# Fitting a nanobody to an archaeal NFACT RNA-binding domain

This site on an archaeal NFACT RNA-binding domain-containing protein mixes aromatic and aliphatic side chains, exposed backbone and lysine-rich loops. A binder has to cover the nonpolar surface while accommodating the polar and charged groups beside it.

Target sequence: MKFREILTDRGTIIFAGRNARNNEELVKQARKEEEVFHTDAPGSPFVNIKGKVCREDLKKAAIFCAAYSKDWKKNKSDIVVHRFKGKDIYKDTGMKIGTFGVKKLKSIKVKKKDIQEFLKRWEVI

Starting nanobody: QVQLQESGGGLVQPGGSLRLSCAASGFTFSSYWMSWVRQAPGEGREWVSDISKDGGEKYYADSVKGRFTIARDNVKNTLYLLMDSLKSDDTAVYYCARGIIKSSSDDGRTYWGQGTQVTVSS

Predicted structure:
Amino acid sequence: MKFREILTDRGTIIFAGRNARNNEELVKQARKEEEVFHTDAPGSPFVNIKGKVCREDLKKAAIFCAAYSKDWKKNKSDIVVHRFKGKDIYKDTGMKIGTFGVKKLKSIKVKKKDIQEFLKRWEVI
Amino acid sequence: QVQLQESGGGLVQPGGSLRLSCAASGFTFSSYWMSWVRQAPGEGREWVSDISKDGGEKYYADSVKGRFTIARDNVKNTLYLLMDSLKSDDTAVYYCARGIIKSSSDDGRTYWGQGTQVTVSS
Repeated sequence: MKFREILTDRGTIIFAGRNARNNEELVKQARKEEEVFHTDAPGSPFVNIKGKVCREDLKKAAIFCAAYSKDWKKNKSDIVVHRFKGKDIYKDTGMKIGTFGVKKLKSIKVKKKDIQEFLKRWEVI
Repeated sequence: QVQLQESGGGLVQPGGSLRLSCAASGFTFSSYWMSWVRQAPGEGREWVSDISKDGGEKYYADSVKGRFTIARDNVKNTLYLLMDSLKSDDTAVYYCARGIIKSSSDDGRTYWGQGTQVTVSS
């Protein structure tokens, strides 16, 4: 059940889910005031920033989310990512594994070049 | 088949009022959170408001708080957005949504209506 993980320069941990079951585990462990991310399009990891956030952490998490999304894989273009709090995620009876409802969302536009730069770093590591 | 049809948009002067409606069919309306979002020209979609299944919880974006009221009628399967004190910044296409859904898989998606245009202009 290991998440994808990055550690920012400021020491902030950011998790990303690997598949539907892993995204369930990610959402379950997200604290109610923590930031969570998912692309506008379906087929995205859920991404969670642990603890307090700064503006740079928000950007990094959004790029991380976009980089592993099916929208990126298919389109290779700018991607709209949504963010919301852990407390604003809900699960109704009948929702599939890895599928959730969200409230109070905010949008971040992620530029293609930022996704490309992010992926270069991970391919080296 | 899930259907959402917005209506009630139009041209209005600043300070004016409008009531938007969203007629819902093809699903059990009272079993879902409903939302309004809007999209201004050249911009991304902006969340406006959510309402709980029974209407007991209502949430608003800061930009509309105190001016807009979300409501629902679970007998008539209709969602409403009452907009007062309209400003030019409120100009957008307004969409209703059957809960905003995020999914790990391709086949999970939010159902949207076709939208209704609101234009606030002198």

All structures and replacement effects here are computed, not measured. Numbering is sequential along each chain, and each variant is compared with the incumbent, the best design so far.

## Lys53→Ser and Gly99→Leu

Together, Lys53→Ser in CDR2 and Gly99→Leu in CDR3 come out far behind in the prediction. In the incumbent, Lys53 forms a salt bridge with target Asp92, and Gly99 grazes target Tyr90. The variant has no reliable placement. Lost charge pairing or crowding by leucine could be responsible.

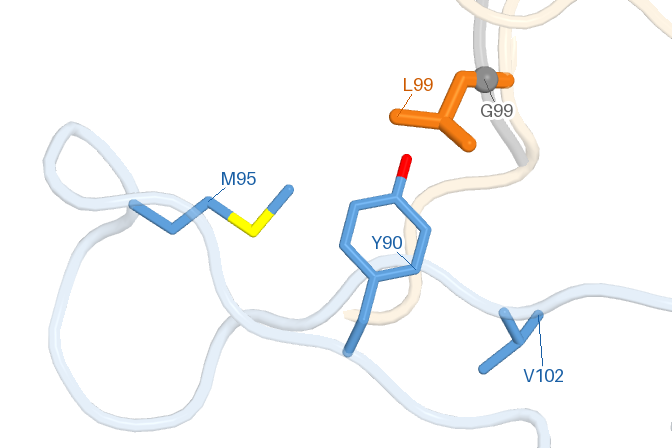
Gly99→Leu near target Tyr90, Met95 and Val102, with the old side chain gray, the new one orange and target residues blue. The close-ups each come from a single predicted structure, whose polar contacts are dashed; the discussion ignores those that don't recur across predictions.

## Lys102→Ala

Lys102→Ala in CDR3 also falls far behind. The lysine lies against target His38, Phe46, His82, Phe84 and Val102, and hydrogen-bonds to His82 and the Thr39 backbone. Alanine yields no dependable complex, probably because it leaves this largely aromatic pocket underfilled.

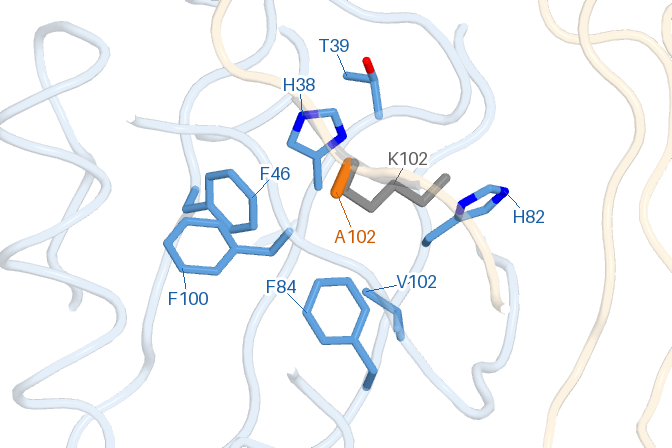
Lys102→Ala among target His38, Phe46, His82 and Phe84.

## Lys102→Thr and Ser105→Tyr

The prediction puts Lys102→Thr with Ser105→Tyr far behind. Binder Ser105 normally shares a backbone hydrogen bond with target Gly43, but the variant's contacts are uncertain. Threonine may be too polar for the pocket, or tyrosine too bulky for the loop.

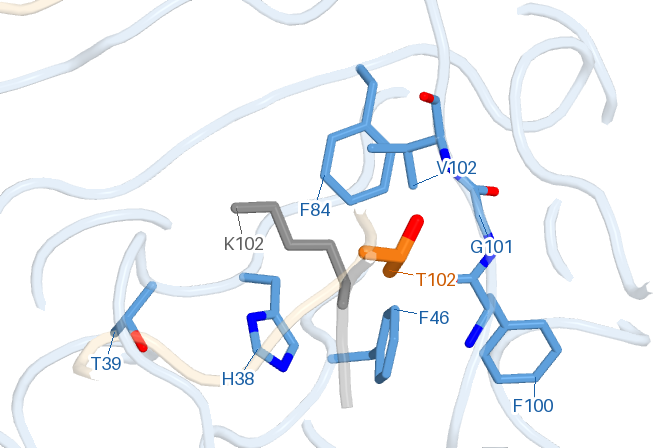
Lys102→Thr, overlaid on the incumbent's pose, near target His38, Phe46 and Phe84.

## Asp106→Ser

With Asp106→Ser in CDR3, the design comes out far behind. The aspartate rests against target Lys70 in a salt bridge. Neutral serine cannot replace that pairing, which may be why no clear binding mode emerges.

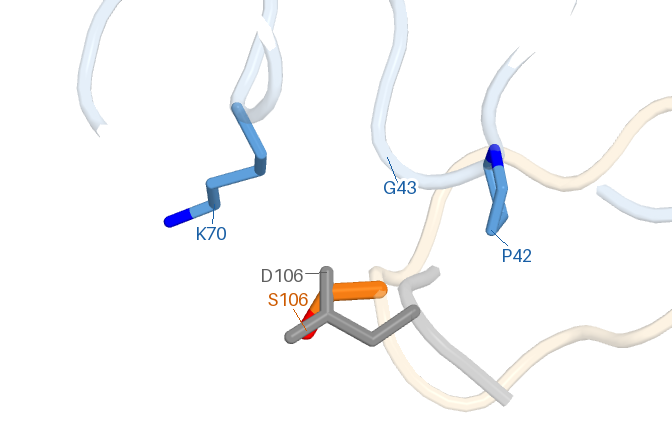
Asp106→Ser near target Pro42, Gly43 and Lys70.

## Ser103→Leu

Ser103→Leu in CDR3 trails by a wide margin. The serine hydrogen-bonds to target Thr99, while its backbone bonds to target His38 and Gly43. The variant cannot be placed with confidence, suggesting that this polar niche needs a small side chain.

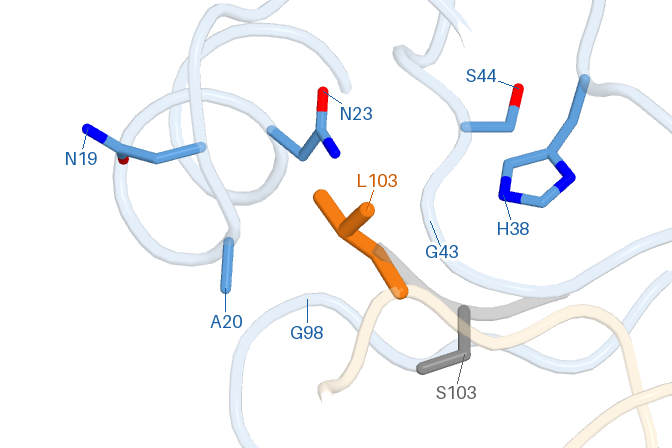
Ser103→Leu near target Asn23, His38 and Gly43.

## Asp106→Ala

Asp106→Ala lands far behind, without a trustworthy pose. Like serine, alanine removes the charge facing target Lys70, so the carboxylate seems to matter more than polarity alone.

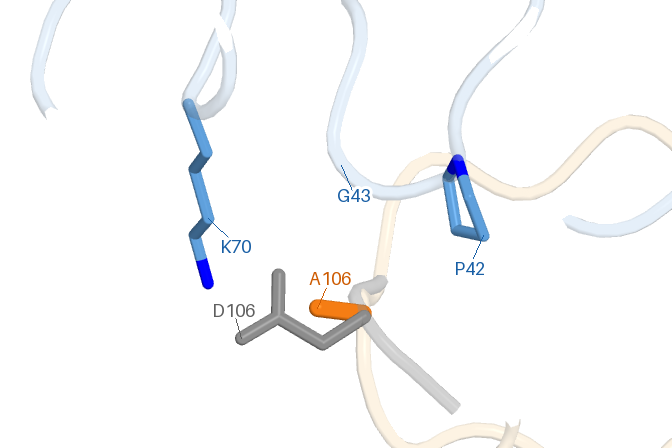
Asp106→Ala beside target Pro42, Gly43 and Lys70.

## Lys102→Val

Lys102→Val comes out ahead in the prediction and becomes the incumbent. Valine gives up the hydrogen bonds to target Thr39 and His82 but still touches target His38, Phe46, Phe84 and Val102. It keeps the backbone bond to target Phe100 and now packs against that residue too. Elsewhere, binder Asp106 loses its packing against target Lys70 but keeps the salt bridge. Valine plausibly fills the pocket better than alanine while avoiding the cost of burying lysine's charge.

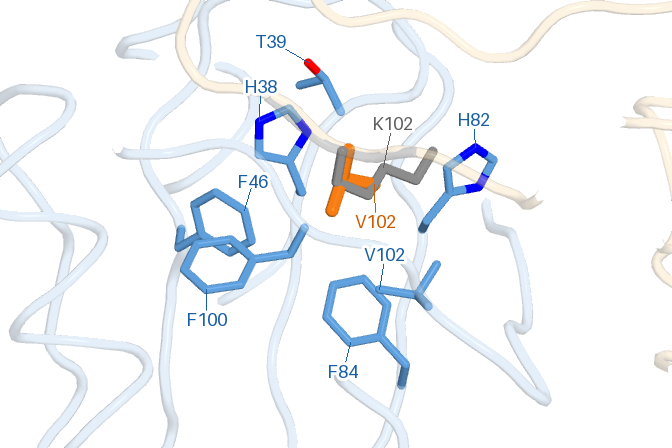
Lys102→Val among target His38, Phe46, Phe84 and Phe100.

## Val102→Met and Ser103→Lys

Combining Val102→Met with Ser103→Lys leaves the variant far behind. Longer chains replace both the pocket valine and the serine bonded to target Thr99, and the pose becomes uncertain. Crowding is plausible at either position.

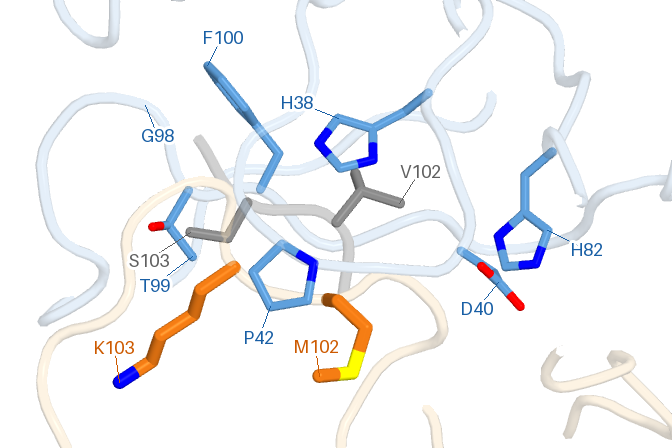
Val102→Met and Ser103→Lys near target His38, Thr99 and Phe100.

## Ile100→Asn and Asp107→Tyr

The CDR3 pair Ile100→Asn and Asp107→Tyr finishes far behind. In the incumbent, Ile100 lies against target Val102 and Leu105, and Asp107 pairs with target Lys96. The variant, which has no reliable pose, gives up both a hydrophobic side chain and a charge, and either loss could matter.

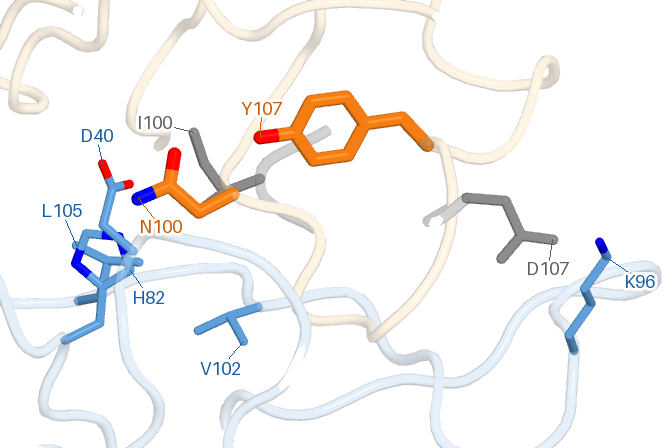
Ile100→Asn and Asp107→Tyr near target Lys96, Val102 and Leu105.

## Trp33→Arg

Trp33→Arg in CDR1 moves ahead and is carried forward. Like tryptophan, arginine lies against target Tyr90 and Lys103, though it brings a positive charge close to that lysine. Binder Tyr59 gains contact with target Lys103, while binder Asp50 loses its hydrogen bond to the target Lys104 backbone and binder Ile100 stops packing against target Val102. These contacts do not clearly explain the gain.

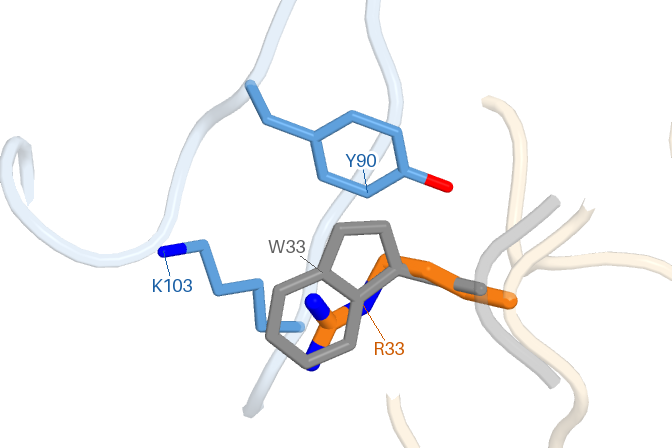
Trp33→Arg beside target Tyr90 and Lys103.

## Ser103→Phe

Ser103→Phe comes out far behind, with no credible docking. As with leucine, the hydroxyl available to target Thr99 gives way to nonpolar bulk, which probably disturbs the neighboring backbone bonds.

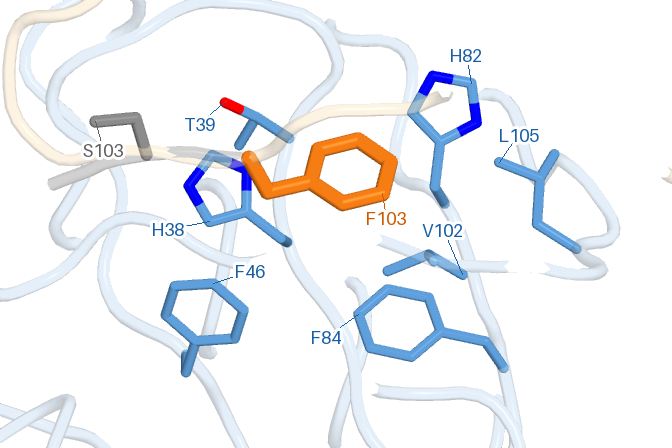
Ser103→Phe with target His38, Phe46 and Phe84.

## Asp107→Tyr

On its own, Asp107→Tyr drops far behind. Tyrosine cannot reproduce the salt bridge to target Lys96, and the complex is poorly defined. This replacement could account for the earlier paired result, so the effect of Ile100→Asn remains unknown.

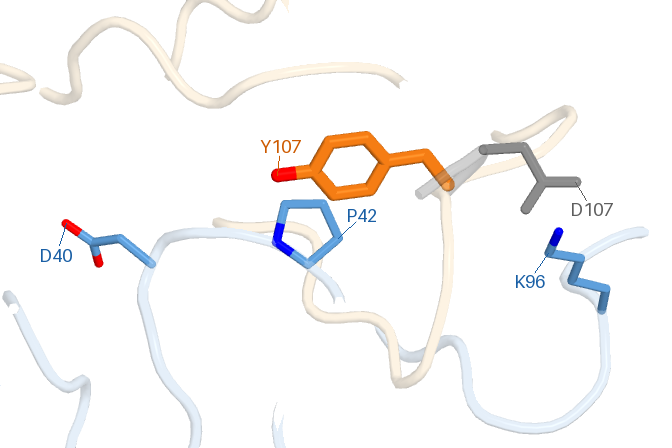
Asp107→Tyr near target Asp40, Pro42 and Lys96.

## Asp50→Tyr and Ser104→Val

Asp50→Tyr in CDR2 and Ser104→Val in CDR3 come out ahead together, and both join the incumbent. Tyr50 touches target Lys103, as the aspartate does. Val104 loses serine's side-chain hydrogen bonds to target Asn23 and Gly98, but keeps the backbone bond to Gly98 and extends its packing from target Ala20 and Gly98 to Asn23 and Phe46.

Binder Arg33 leaves target Lys103 and pairs with target Asp92, while binder Glu57 forms a salt bridge with that lysine. Better nonpolar coverage and better charge pairing may both contribute, and neither replacement can be credited alone.

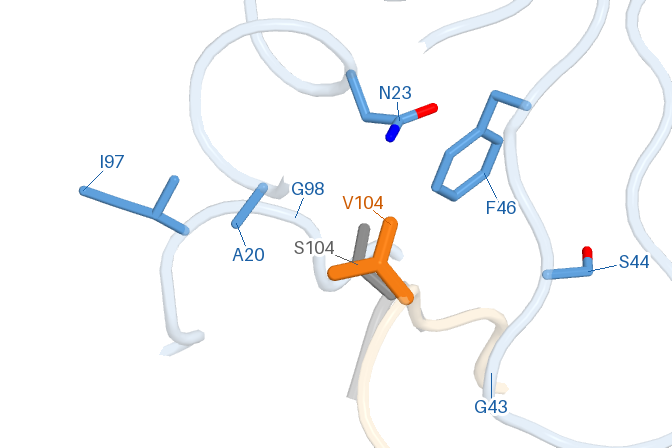
Ser104→Val among target Ala20, Asn23, Phe46 and Gly98.

## Gly108→Asn

Gly108→Asn in CDR3 comes out about level and is not kept. Glycine only brushes target Pro42 and Thr99, whereas asparagine packs against Thr99 and hydrogen-bonds to it. Binder Ser103 gains a bond to the target Gly98 backbone, but binder Asp107 loses its salt bridge with target Lys96. The gains and the loss may cancel.

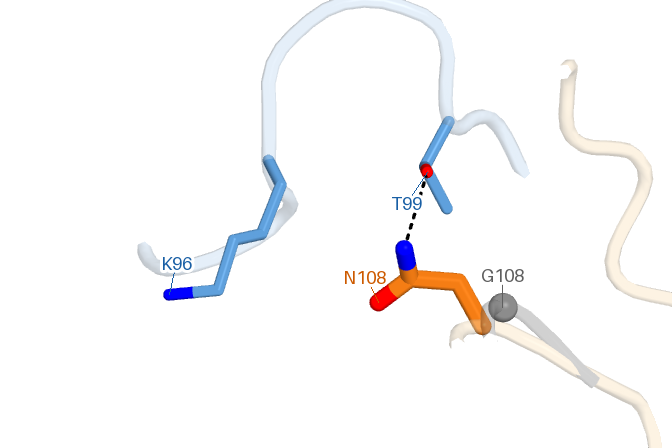
Gly108→Asn near target Lys96 and Thr99.

## Tyr59→Trp

Tyr59→Trp in CDR2 puts the design far behind. Tyrosine rests on target Lys103, while tryptophan rests on target Lys104 instead. The larger ring may fit poorly around Lys103, although this shift hardly explains so large a drop.

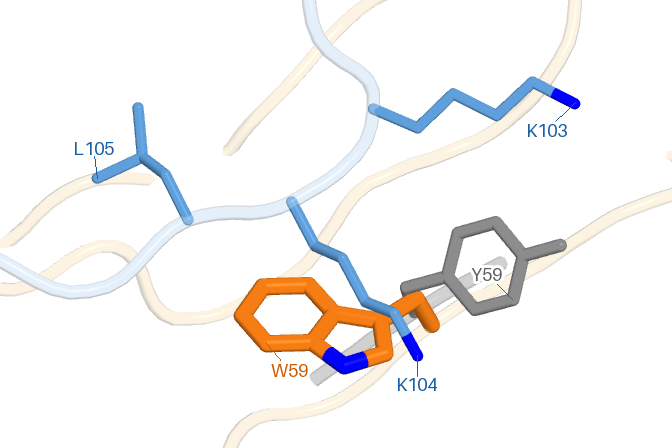
Tyr59→Trp beside target Lys103, Lys104 and Leu105.

## Val102→Phe and Asp107→Glu

The variant carrying Val102→Phe and Asp107→Glu comes out behind. Phenylalanine stays in the pocket, reaching target His82 and Leu105 but losing packing against target Phe100, and binder Ile100 again packs against target Val102. Glutamate preserves the salt bridge to target Lys96. Either larger side chain may strain the loop despite the added contacts.

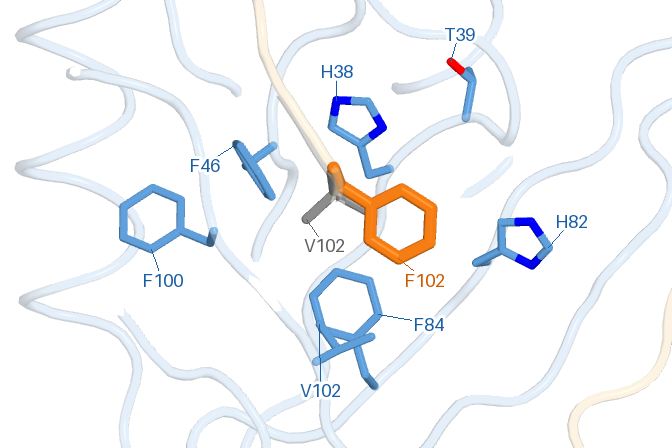
Val102→Phe among target His38, Phe46, His82 and Phe100.

## Lys53→Leu and Tyr59→Trp

Lys53→Leu with Tyr59→Trp ends far behind in the prediction. Neither new side chain holds a consistent contact, whereas the originals engage target Asp92 and Lys103. The salt bridges from binder Glu57 to target Lys103 and from binder Asp106 to target Lys70 also disappear, though binder Tyr50 gains contact with target Tyr90. Since Tyr59→Trp is costly alone, leucine's share is unclear.

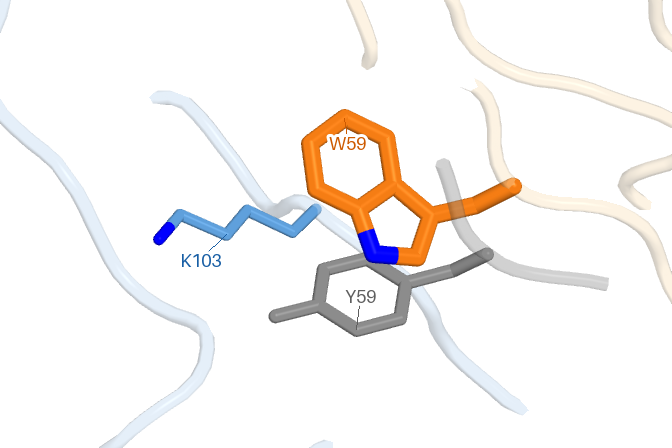
Tyr59→Trp near target Lys103.

## The resulting design

The best design carries Trp33→Arg, Asp50→Tyr, Lys102→Val and Ser104→Val. It comes out far ahead of the start, with a confidently predicted interface.

Final sequence: QVQLQESGGGLVQPGGSLRLSCAASGFTFSSYRMSWVRQAPGEGREWVSYISKDGGEKYYADSVKGRFTIARDNVKNTLYLLMDSLKSDDTAVYYCARGIIVSVSDDGRTYWGQGTQVTVSS

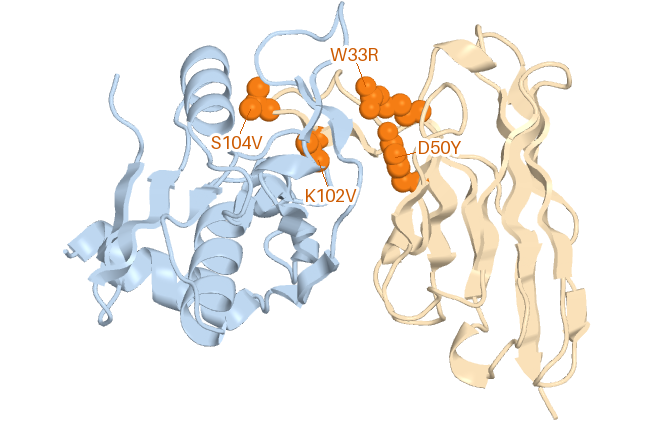
The whole final complex, with the target pale blue, the binder pale orange and side chains that differ from the start as orange spheres.

## What the target wants

The predictions favor a CDR3 that bonds to the target's backbone through binder positions 100, 102, 103 and 104. Position 102 suits a compact hydrophobe, with valine preferred to lysine or alanine in the aromatic pocket. Position 103 suits a small polar serine, and acids at 106 and 107 complement target Lys70 and Lys96. Valine at 104 is favored in combination with tyrosine at 50.

Outside CDR3, the favored arrangement pairs binder Arg33 and Lys53 with target Asp92 and surrounds target Lys103 with binder Tyr50, Glu57 and Tyr59. The binder's framework Trp47 covers target Lys104 and Leu105.

The predictions argue against shrinking binder position 102 to alanine, adding bulk at 103, neutralizing 106 or 107, or enlarging Tyr59 to tryptophan.